Engineer: The target is an ADP ribosyltransferase domain-containing protein: MRNEYSTYSTNIGYQTINTALRDAAGDMSKFDDPDWIDARLNFEGKPYSDFTKQQYIKNLKDRIRRMDEGFEFAPEIPETITLARGTRWQEFKALGITGQNDDLTKLLGKSYINDSYTSTSVGGKAAMDYMPVQITLTVPKGMKGVHMAGDASYSGALSSLASENEFLLPRGTKFKITDVFKNDEGEWEIEVEVLKP

The starting binder is a nanobody: QVQLQESGGGLVQAGGSLRLSCAASGYTYIIDAYGWYRQAPGKEREFVAAIIEGDITEYADSVKGRFTISRDNAKNTVYLQMNSLKPEDTAVYYCAARSFADSGRIYWGQGTQVTVSS

Co-folded model of the target and the binder:
């Protein structure tokens, strides 16, 4: 991968939004709560200036608003599709997973909500296939998602690479875990069904 | 774990300039904010400048207009350009980094000495 900075910067952008959404447990009113803001925007307990906090929160809310509007206007998925996502054990913390070495088979049959946006790949292979947990998602007909063009300016003119077929699911998507196993390489594979709201 | 290495300190006459660099490595987690802090002998460590996501910057009043924080994401490096240096700027300067993905954990560099002579 020749332009790791470009890929890294893209991941930073979405990771920051997603950590804020998870820390707020999906409650957008936290972004107007001075105590929540100071707990997040400080250094060693000393909050940043009012100007810095206001700029940060405005940028965050504007980015979330633009993403949510994209889902509102997205066409419905015309047929049931299969998507892929690489992830880490932390995605399942709410279901009792406490570390990388936990036995993930105990997830079977459980459901969870992702308060953040869920990044996936079209074409059956996750863009981040090096991650320790591989998720295959069945997304039913009629769901909404946003097909995000890869950063073509950094990866060349046109590309069929899996990383350029990013498909984003809205925040608050609910998943049911339908299968959990280790593959022949010893990596965790998890199958989920996306549940309609 | 993030590791931070400062460089660029040294001795300079009042009115001069220095540029500090801080290279980040070992980034298992995304770095959301960088900062520069300084500590003179016998004094508490004090805030100098910060740059956070969106290239939003913040400066201590004592350095505004003279110091500029910036970063180069391709090199994972943050800079502090220090102009119009004064003897009271003499201190050990520390780079700091913070990641919200790592529960807001703060990482510190080892420090680099800046000495401004009259």
């Amino acid at each position: 991968m020749r332009n790791e900075y470009s890929t890294y910067s893209t991941n930073i952008g979405y990771q920051t939004i997603n950590t804020a959404l998870r820390d707020a447990a999906g409650d957008m009113s936290k972004f107007d709560d001075p105590d929540w803001i100071d707990a997040r925007l400080n250094f060693e307990g000393k909050p940043y200036s009012d100007f810095t906090k206001q700029q940060y929160i405005k940028n965050l809310k504007d980015r979330i608003r633009r993403m949510d509007e994209g889902f509102e206007f997205a066409p419905e998925i015309p047929e049931t599709i299969t998507l892929a996502r690489g992830t880490r054990w932390q995605e399942f913390k709410a279901l009792g997973i406490t570390g990388q070495n936990d036995d993930l088979t105990k997830l079977l049959g459980k459901s969870y909500i992702n308060d953040s946006y869920t990044s996936t790949s079209v074409g059956g292979k996750a863009a981040m296939d090096y991650m320790p947990v591989q998720i295959t998602l069945t997304v039913p007909k009629g769901m909404k998602g946003v097909h995000m063009a890869g950063d073509a300016s950094y990866s060349g003119a046109l590309s069929s690479l899996a990383s350029e077929n990013e498909f984003l699911l809205p925040r608050g998507t609910k998943f049911k875990i339908t299968d959990v196993f280790k593959n022949d390489e010893g990596e965790w594979e998890i199958e989920v069904e996306v549940l309609k709201p | 774990q993030v590791q931070l290495q400062e460089s660029g300190g040294g001795l300079v006459q009042a009115g001069g300039s220095l540029r500090l660099s801080c290279a980040a490595s070992g980034y298992t987690y995304i770095i959301d904010a960088y900062g520069w802090y300084r500590q003179a002998p016998g004094k508490e460590r004090e805030f100098v400048a910060a740059i956070i996501e969106g290239d939003i910057t913040e400066y201590a009043d004592s350095v505004k207009g003279r110091f500029t924080i910036s970063r180069d994401n391709a090199k994972n490096t943050v800079y502090l350009q220090m102009n119009s240096l004064k003897p009271e700027d003499t201190a050990v300067y520390y780079c700091a980094a913070r990641s919200f993905a790592d529960s807001g954990r703060i990482y510190w560099g080892q420090g680099t000495q800046v000495t401004v002579s009259s």

How does it sit?

Analyst: All structures and binding effects here are computed, not measured. Numbering runs sequentially along each chain, not by an antibody scheme.

The binder's CDR1 meets a target helix at Ile12, Gln15 and Thr16. In CDR2, Ile52 and Ile56 lie against target Tyr56, Glu53 forms a salt bridge with target Arg63, and Glu58 hydrogen-bonds to target Ser49 and Thr52. CDR3 and nearby framework residues cover target Arg40, Asn42, Phe43 and Glu44.

Engineer: Rate I30S/I31L: helps, hurts, or neutral?

Analyst: It helps predicted binding and becomes the current lead. In CDR1, Ser30 keeps isoleucine's packing against target Ile12 and Gln15 and adds hydrogen bonds to the latter, while Leu31 grazes target Ile12. A polar partner may suit the glutamine, though neither substitution is tested alone.

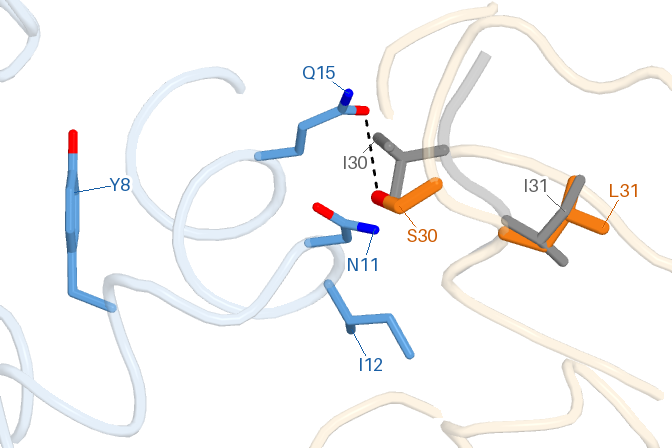
I30S/I31L, with old side chains gray, new ones orange, and target Tyr8, Asn11, Ile12 and Gln15 blue. Only one of the repeated predictions is pictured each time, with dashes for its possible hydrogen bonds; the text counts only contacts that most of the models share.

Engineer: Is L31F/G35N/I52N bad news for binding?

Analyst: Yes, predicted binding is far weaker, with no reliable placement. Binder Ile52 rests against target Tyr48 and Tyr56, where polar asparagine may fit poorly. The CDR1 substitutions also enlarge residues that only brush the target.

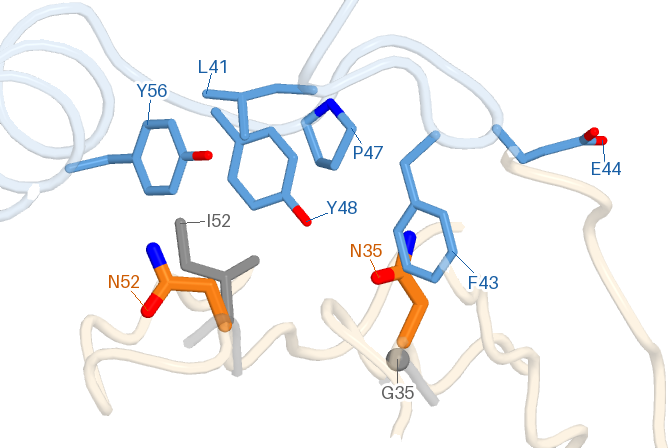
I52N and G35N laid onto the earlier pose, near target Phe43, Tyr48 and Tyr56.

Engineer: What consequence does Y34W/I52Y have?

Analyst: Essentially none for predicted binding, so the lead stays. Binder position 34 skims target Phe43 either way. Binder Tyr52 trades contact with target Tyr48 for Leu41 and Thr52, including a hydrogen bond to the leucine's backbone. Gains and losses may cancel.

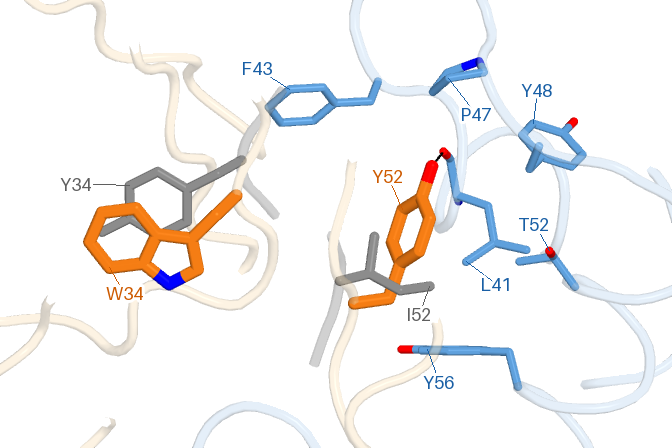
Y34W/I52Y with target Leu41, Phe43, Tyr48 and Tyr56.

Engineer: Does I52L/I106T hurt binding?

Analyst: No, it is predicted to help, and this mutant becomes the current lead. Binder Leu52 keeps both target tyrosines and adds target Thr52, while Phe100 in CDR3 gains a backbone hydrogen bond to target Arg40. Binder Thr106 keeps target Phe43 but loses Glu44. Leucine's shape may fit better, but the credit belongs to the pair.

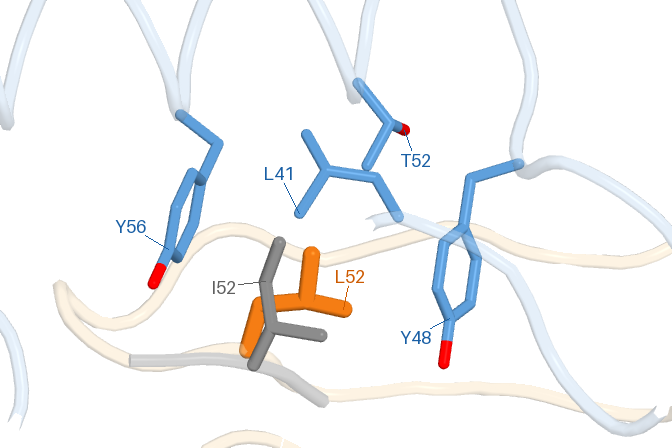
I52L with target Leu41, Tyr48, Thr52 and Tyr56.

Engineer: Is the I56L/F100L mutant predicted to bind more strongly?

Analyst: No, more weakly in the prediction. Binder Leu56 loses target Thr52. The binder's Phe100 touches target Arg40, Leu41, Tyr48 and Tyr56, whereas leucine reaches only the arginine. The binder shifts, and reduced packing plausibly explains the cost.

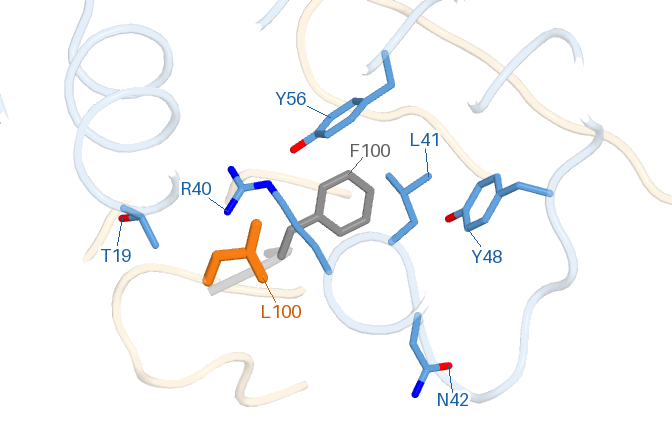
F100L with target Arg40, Leu41, Tyr48 and Tyr56.

Engineer: Rate S30V/G54L: helps, hurts, or neutral?

Analyst: It hurts predicted binding badly. Binder Val30 retains the backbone hydrogen bond to target Gln15, and Leu54 presses on target Asn59, which glycine hardly reaches. Binder Leu52 and Phe100 lose some contacts, but these changes don't clearly explain so large a drop.

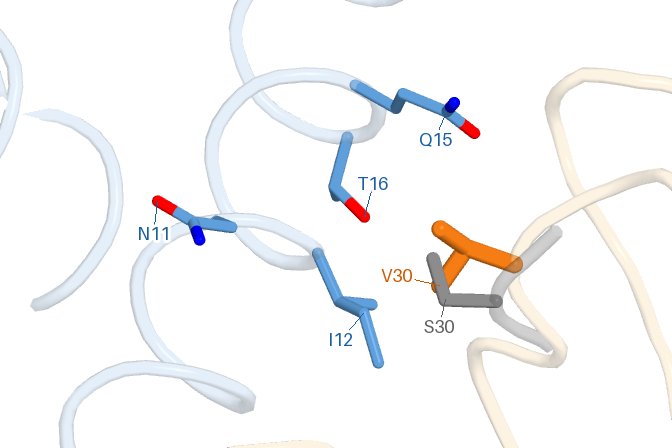
S30V with target Asn11, Ile12, Gln15 and Thr16.

Engineer: Is I56D/R98Y bad news?

Analyst: Yes, expected binding is much weaker, and the binder's position is uncertain. Aspartate puts a charge where binder Ile56 meets target Thr52, Gln55 and Tyr56. Tyrosine replaces the CDR3 arginine that hydrogen-bonds to target Asn42. Either could be costly.

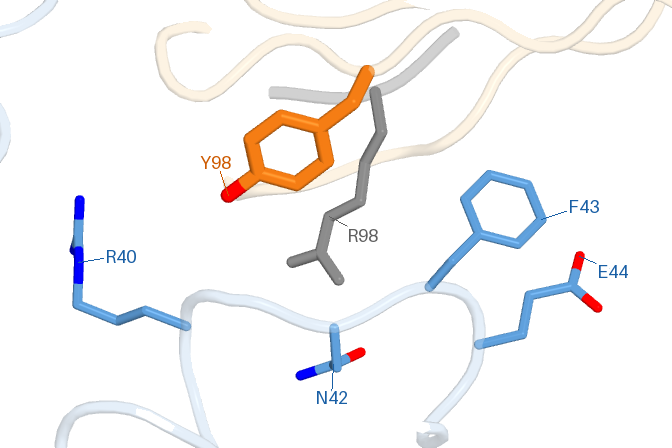
R98Y laid onto the earlier pose, near target Arg40, Asn42 and Phe43.

Engineer: What does E58V/D102K do to binding?

Analyst: Predicted binding becomes far weaker, without a dependable pose. Valine cannot reproduce binder Glu58's hydrogen bonds to target Ser49 and Thr52. Binder Asp102 lies near target Asp23, so lysine might relieve repulsion, but any such benefit fails to rescue the pair.

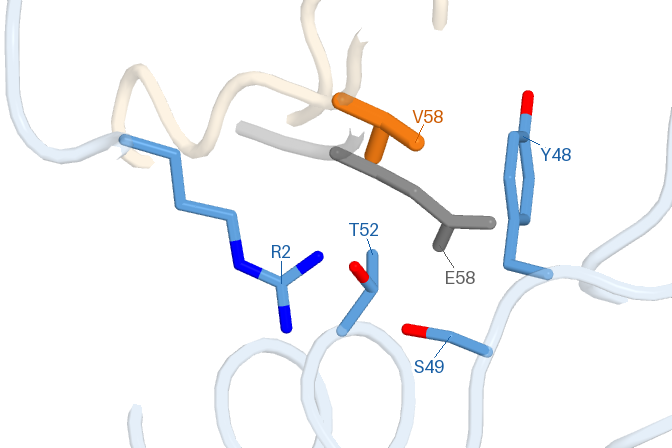
E58V with target Tyr48, Ser49 and Thr52.

Engineer: Does F100Y/D102N hurt binding?

Analyst: Yes, it hurts in the prediction. Binder Tyr100 hydrogen-bonds to target Arg40's backbone but loses phenylalanine's packing against target Leu41, Tyr48 and Tyr56, perhaps because the hydroxyl fits poorly there. Binder Asn102 loses touch with target Asp23, and the salt bridge to target Arg63 also goes.

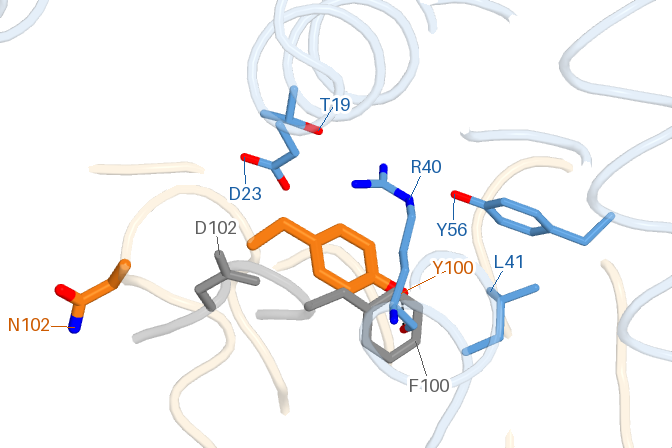
F100Y/D102N, with the old binder laid onto the new pose, near target Asp23, Arg40 and Leu41.

Engineer: Is T28I/T106Y predicted to bind more strongly?

Analyst: No, it is predicted to be weaker. Binder position 28 loses a faint contact with target Gln15. Binder Tyr106 reaches beyond target Phe43 to hydrogen-bond with Asn42 and Glu44, but the binder moves and its Phe100 leaves target Arg40. The added bulk may displace useful contacts.

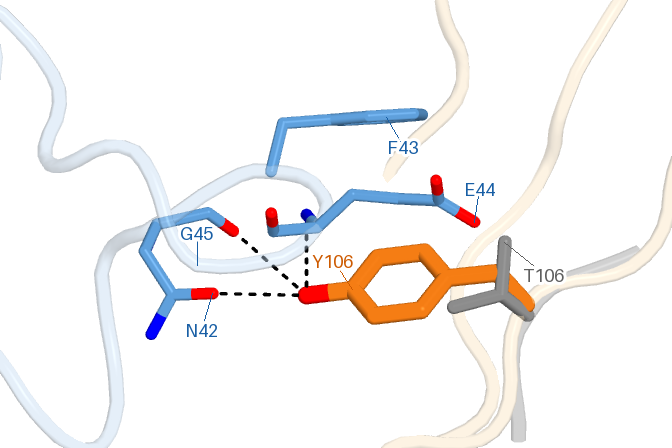
T106Y with target Asn42, Phe43 and Glu44.

Engineer: Rate T28S/I56W: helps, hurts, or neutral?

Analyst: It hurts modelled binding severely, and no trustworthy pose emerges. Binder Thr28 scarcely contacts the target, so the likelier cause is tryptophan crowding isoleucine's place against target Thr52, Gln55 and Tyr56.

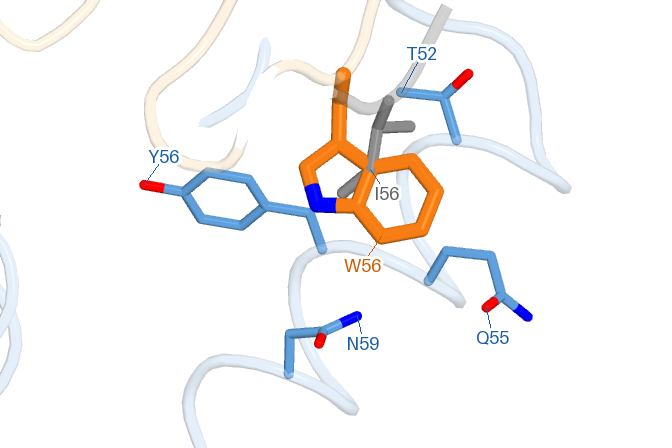
I56W with target Thr52, Gln55, Tyr56 and Asn59.

Engineer: Is E58W/R98W/D102E bad news?

Analyst: Yes, predicted binding falls sharply, and the mutant cannot be placed reliably. Bulky rings replace the binder's hydrogen-bond partners for target Ser49, Thr52 and Asn42, probably disrupting those bonds. Binder Glu102 keeps the negative charge that, in the lead, sits beside target Asp23.

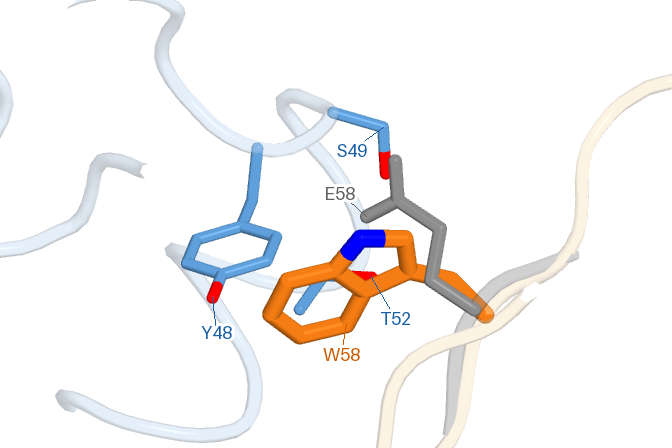
E58W laid onto the earlier pose, near target Tyr48, Ser49 and Thr52.

Engineer: What consequence does D32N/E53Y have?

Analyst: Computed binding becomes weaker. Binder Asn32 lacks aspartate's hydrogen bond to target Thr16. Binder Tyr53 still touches that threonine but cannot form the salt bridge to target Arg63. One or both acidic groups probably matter.

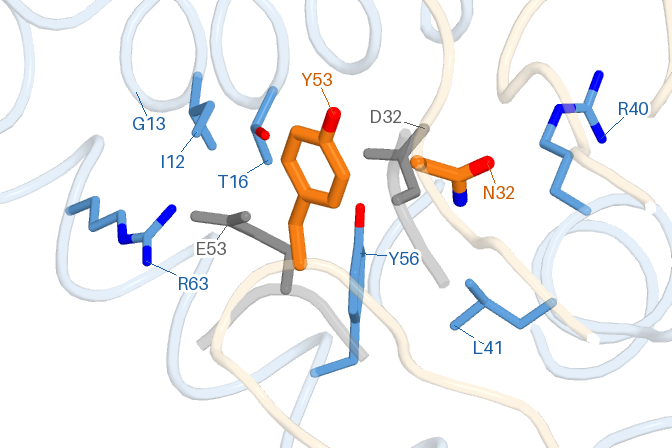
D32N/E53Y with target Thr16, Arg40, Tyr56 and Arg63.

Engineer: Does L52Y/G54N hurt binding?

Analyst: Yes, it is predicted to hurt. Binder Tyr52 hydrogen-bonds to target Leu41's backbone but gives up target Tyr48 and Thr52. Binder Asn54 adds a hydrogen bond to target Asn59, and the pose changes. The new bonds apparently don't repay the lost packing.

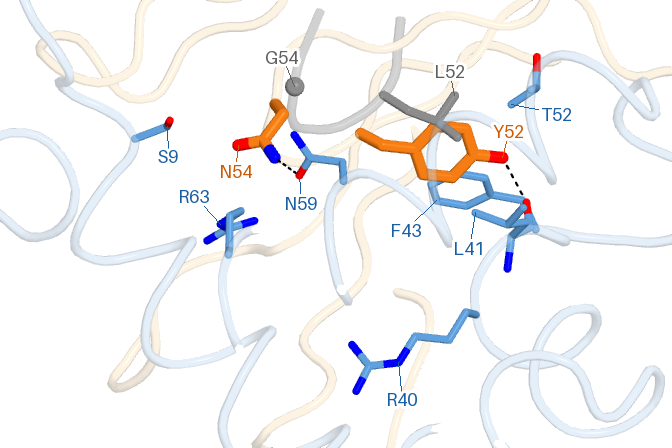
L52Y/G54N with target Leu41, Thr52 and Asn59.

Engineer: Is D32E/A33E/D55G predicted to bind more strongly?

Analyst: Yes, predicted binding is stronger, making it the current lead. In CDR1, Glu32 hydrogen-bonds to target Gln15 and the backbone of Thr16, where aspartate bonds only to the threonine. Binder Glu33 turns a glancing contact with target Tyr48 into a hydrogen bond. Binder position 55 has no stable contact either way. The binder resettles and loses some contacts, but the glutamates' reach may outweigh that.

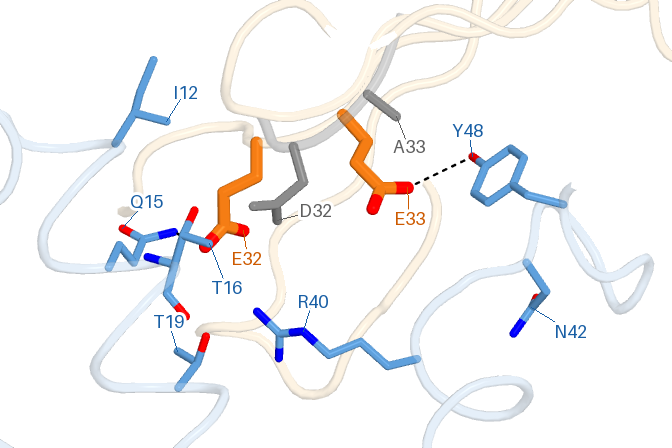
D32E and A33E with target Gln15, Thr16 and Tyr48.

Engineer: Rate T28Y/L52T: helps, hurts, or neutral?

Analyst: It hurts predicted binding greatly. Binder Tyr28 gains a hydrogen bond to target Arg88 and packing against it and Tyr130. However, binder Thr52 hardly reaches target Tyr48 and Tyr56, suggesting that leucine's packing there matters more.

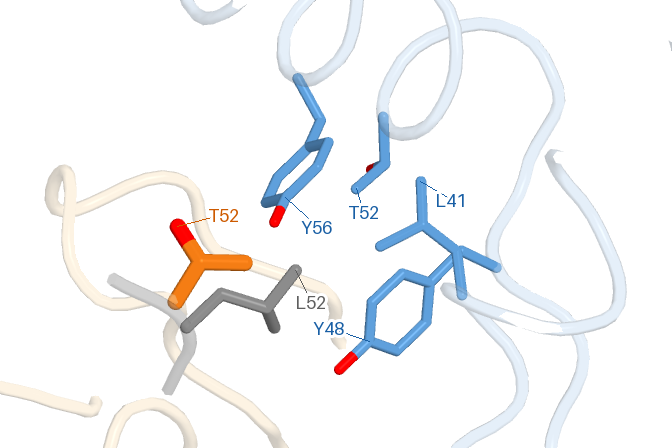
L52T with target Leu41, Tyr48, Thr52 and Tyr56.

Engineer: Which design comes out best overall?

Analyst: The one carrying I30S/I31L, I52L/I106T and D32E/A33E/D55G. Its predicted binding is far better than the starting design's, and its interface is modelled with confidence.

Its sequence is: QVQLQESGGGLVQAGGSLRLSCAASGYTYSLEEYGWYRQAPGKEREFVAAILEGGITEYADSVKGRFTISRDNAKNTVYLQMNSLKPEDTAVYYCAARSFADSGRTYWGQGTQVTVSS

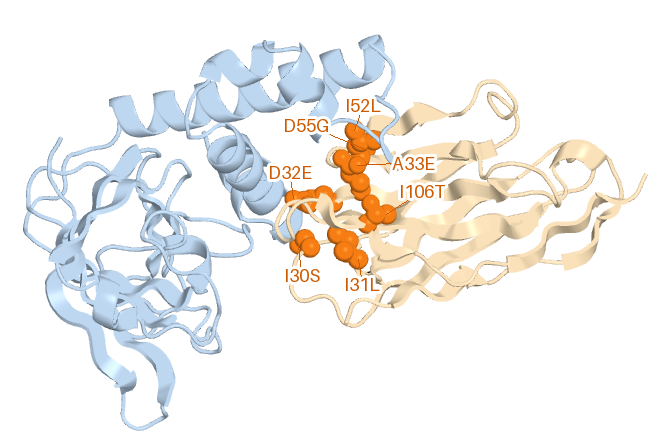
The final complex, with the target pale blue, the binder pale orange, and side chains that differ from the start as orange spheres.

Engineer: What does this target want from a binder?

Analyst: The predictions favor medium-sized hydrophobic side chains in CDR2: Leu52 against target Tyr48 and Tyr56, and Ile56 against target Thr52, Gln55 and Tyr56. In CDR3, they favor Phe100 beside target Arg40 and a compact Thr106 on target Phe43.

Around that packing, they favor polar partners. Binder Ser30 and Glu32 meet the helix at target Gln15, binder Glu33 bonds to target Tyr48, and binder Glu53 pairs with target Arg63. Binder Glu58 holds target Ser49 and Thr52, while binder Arg98 bonds to the target backbone at Arg40 and Asn42.

They disfavor small polar residues at binder position 52, charge or great bulk at 56, removal of the acids at 53 and 58, and aromatics at 98. Because the substitutions come in groups, these preferences are inferences. Across the mutants, new contacts often fail to improve predicted binding when established packing is lost.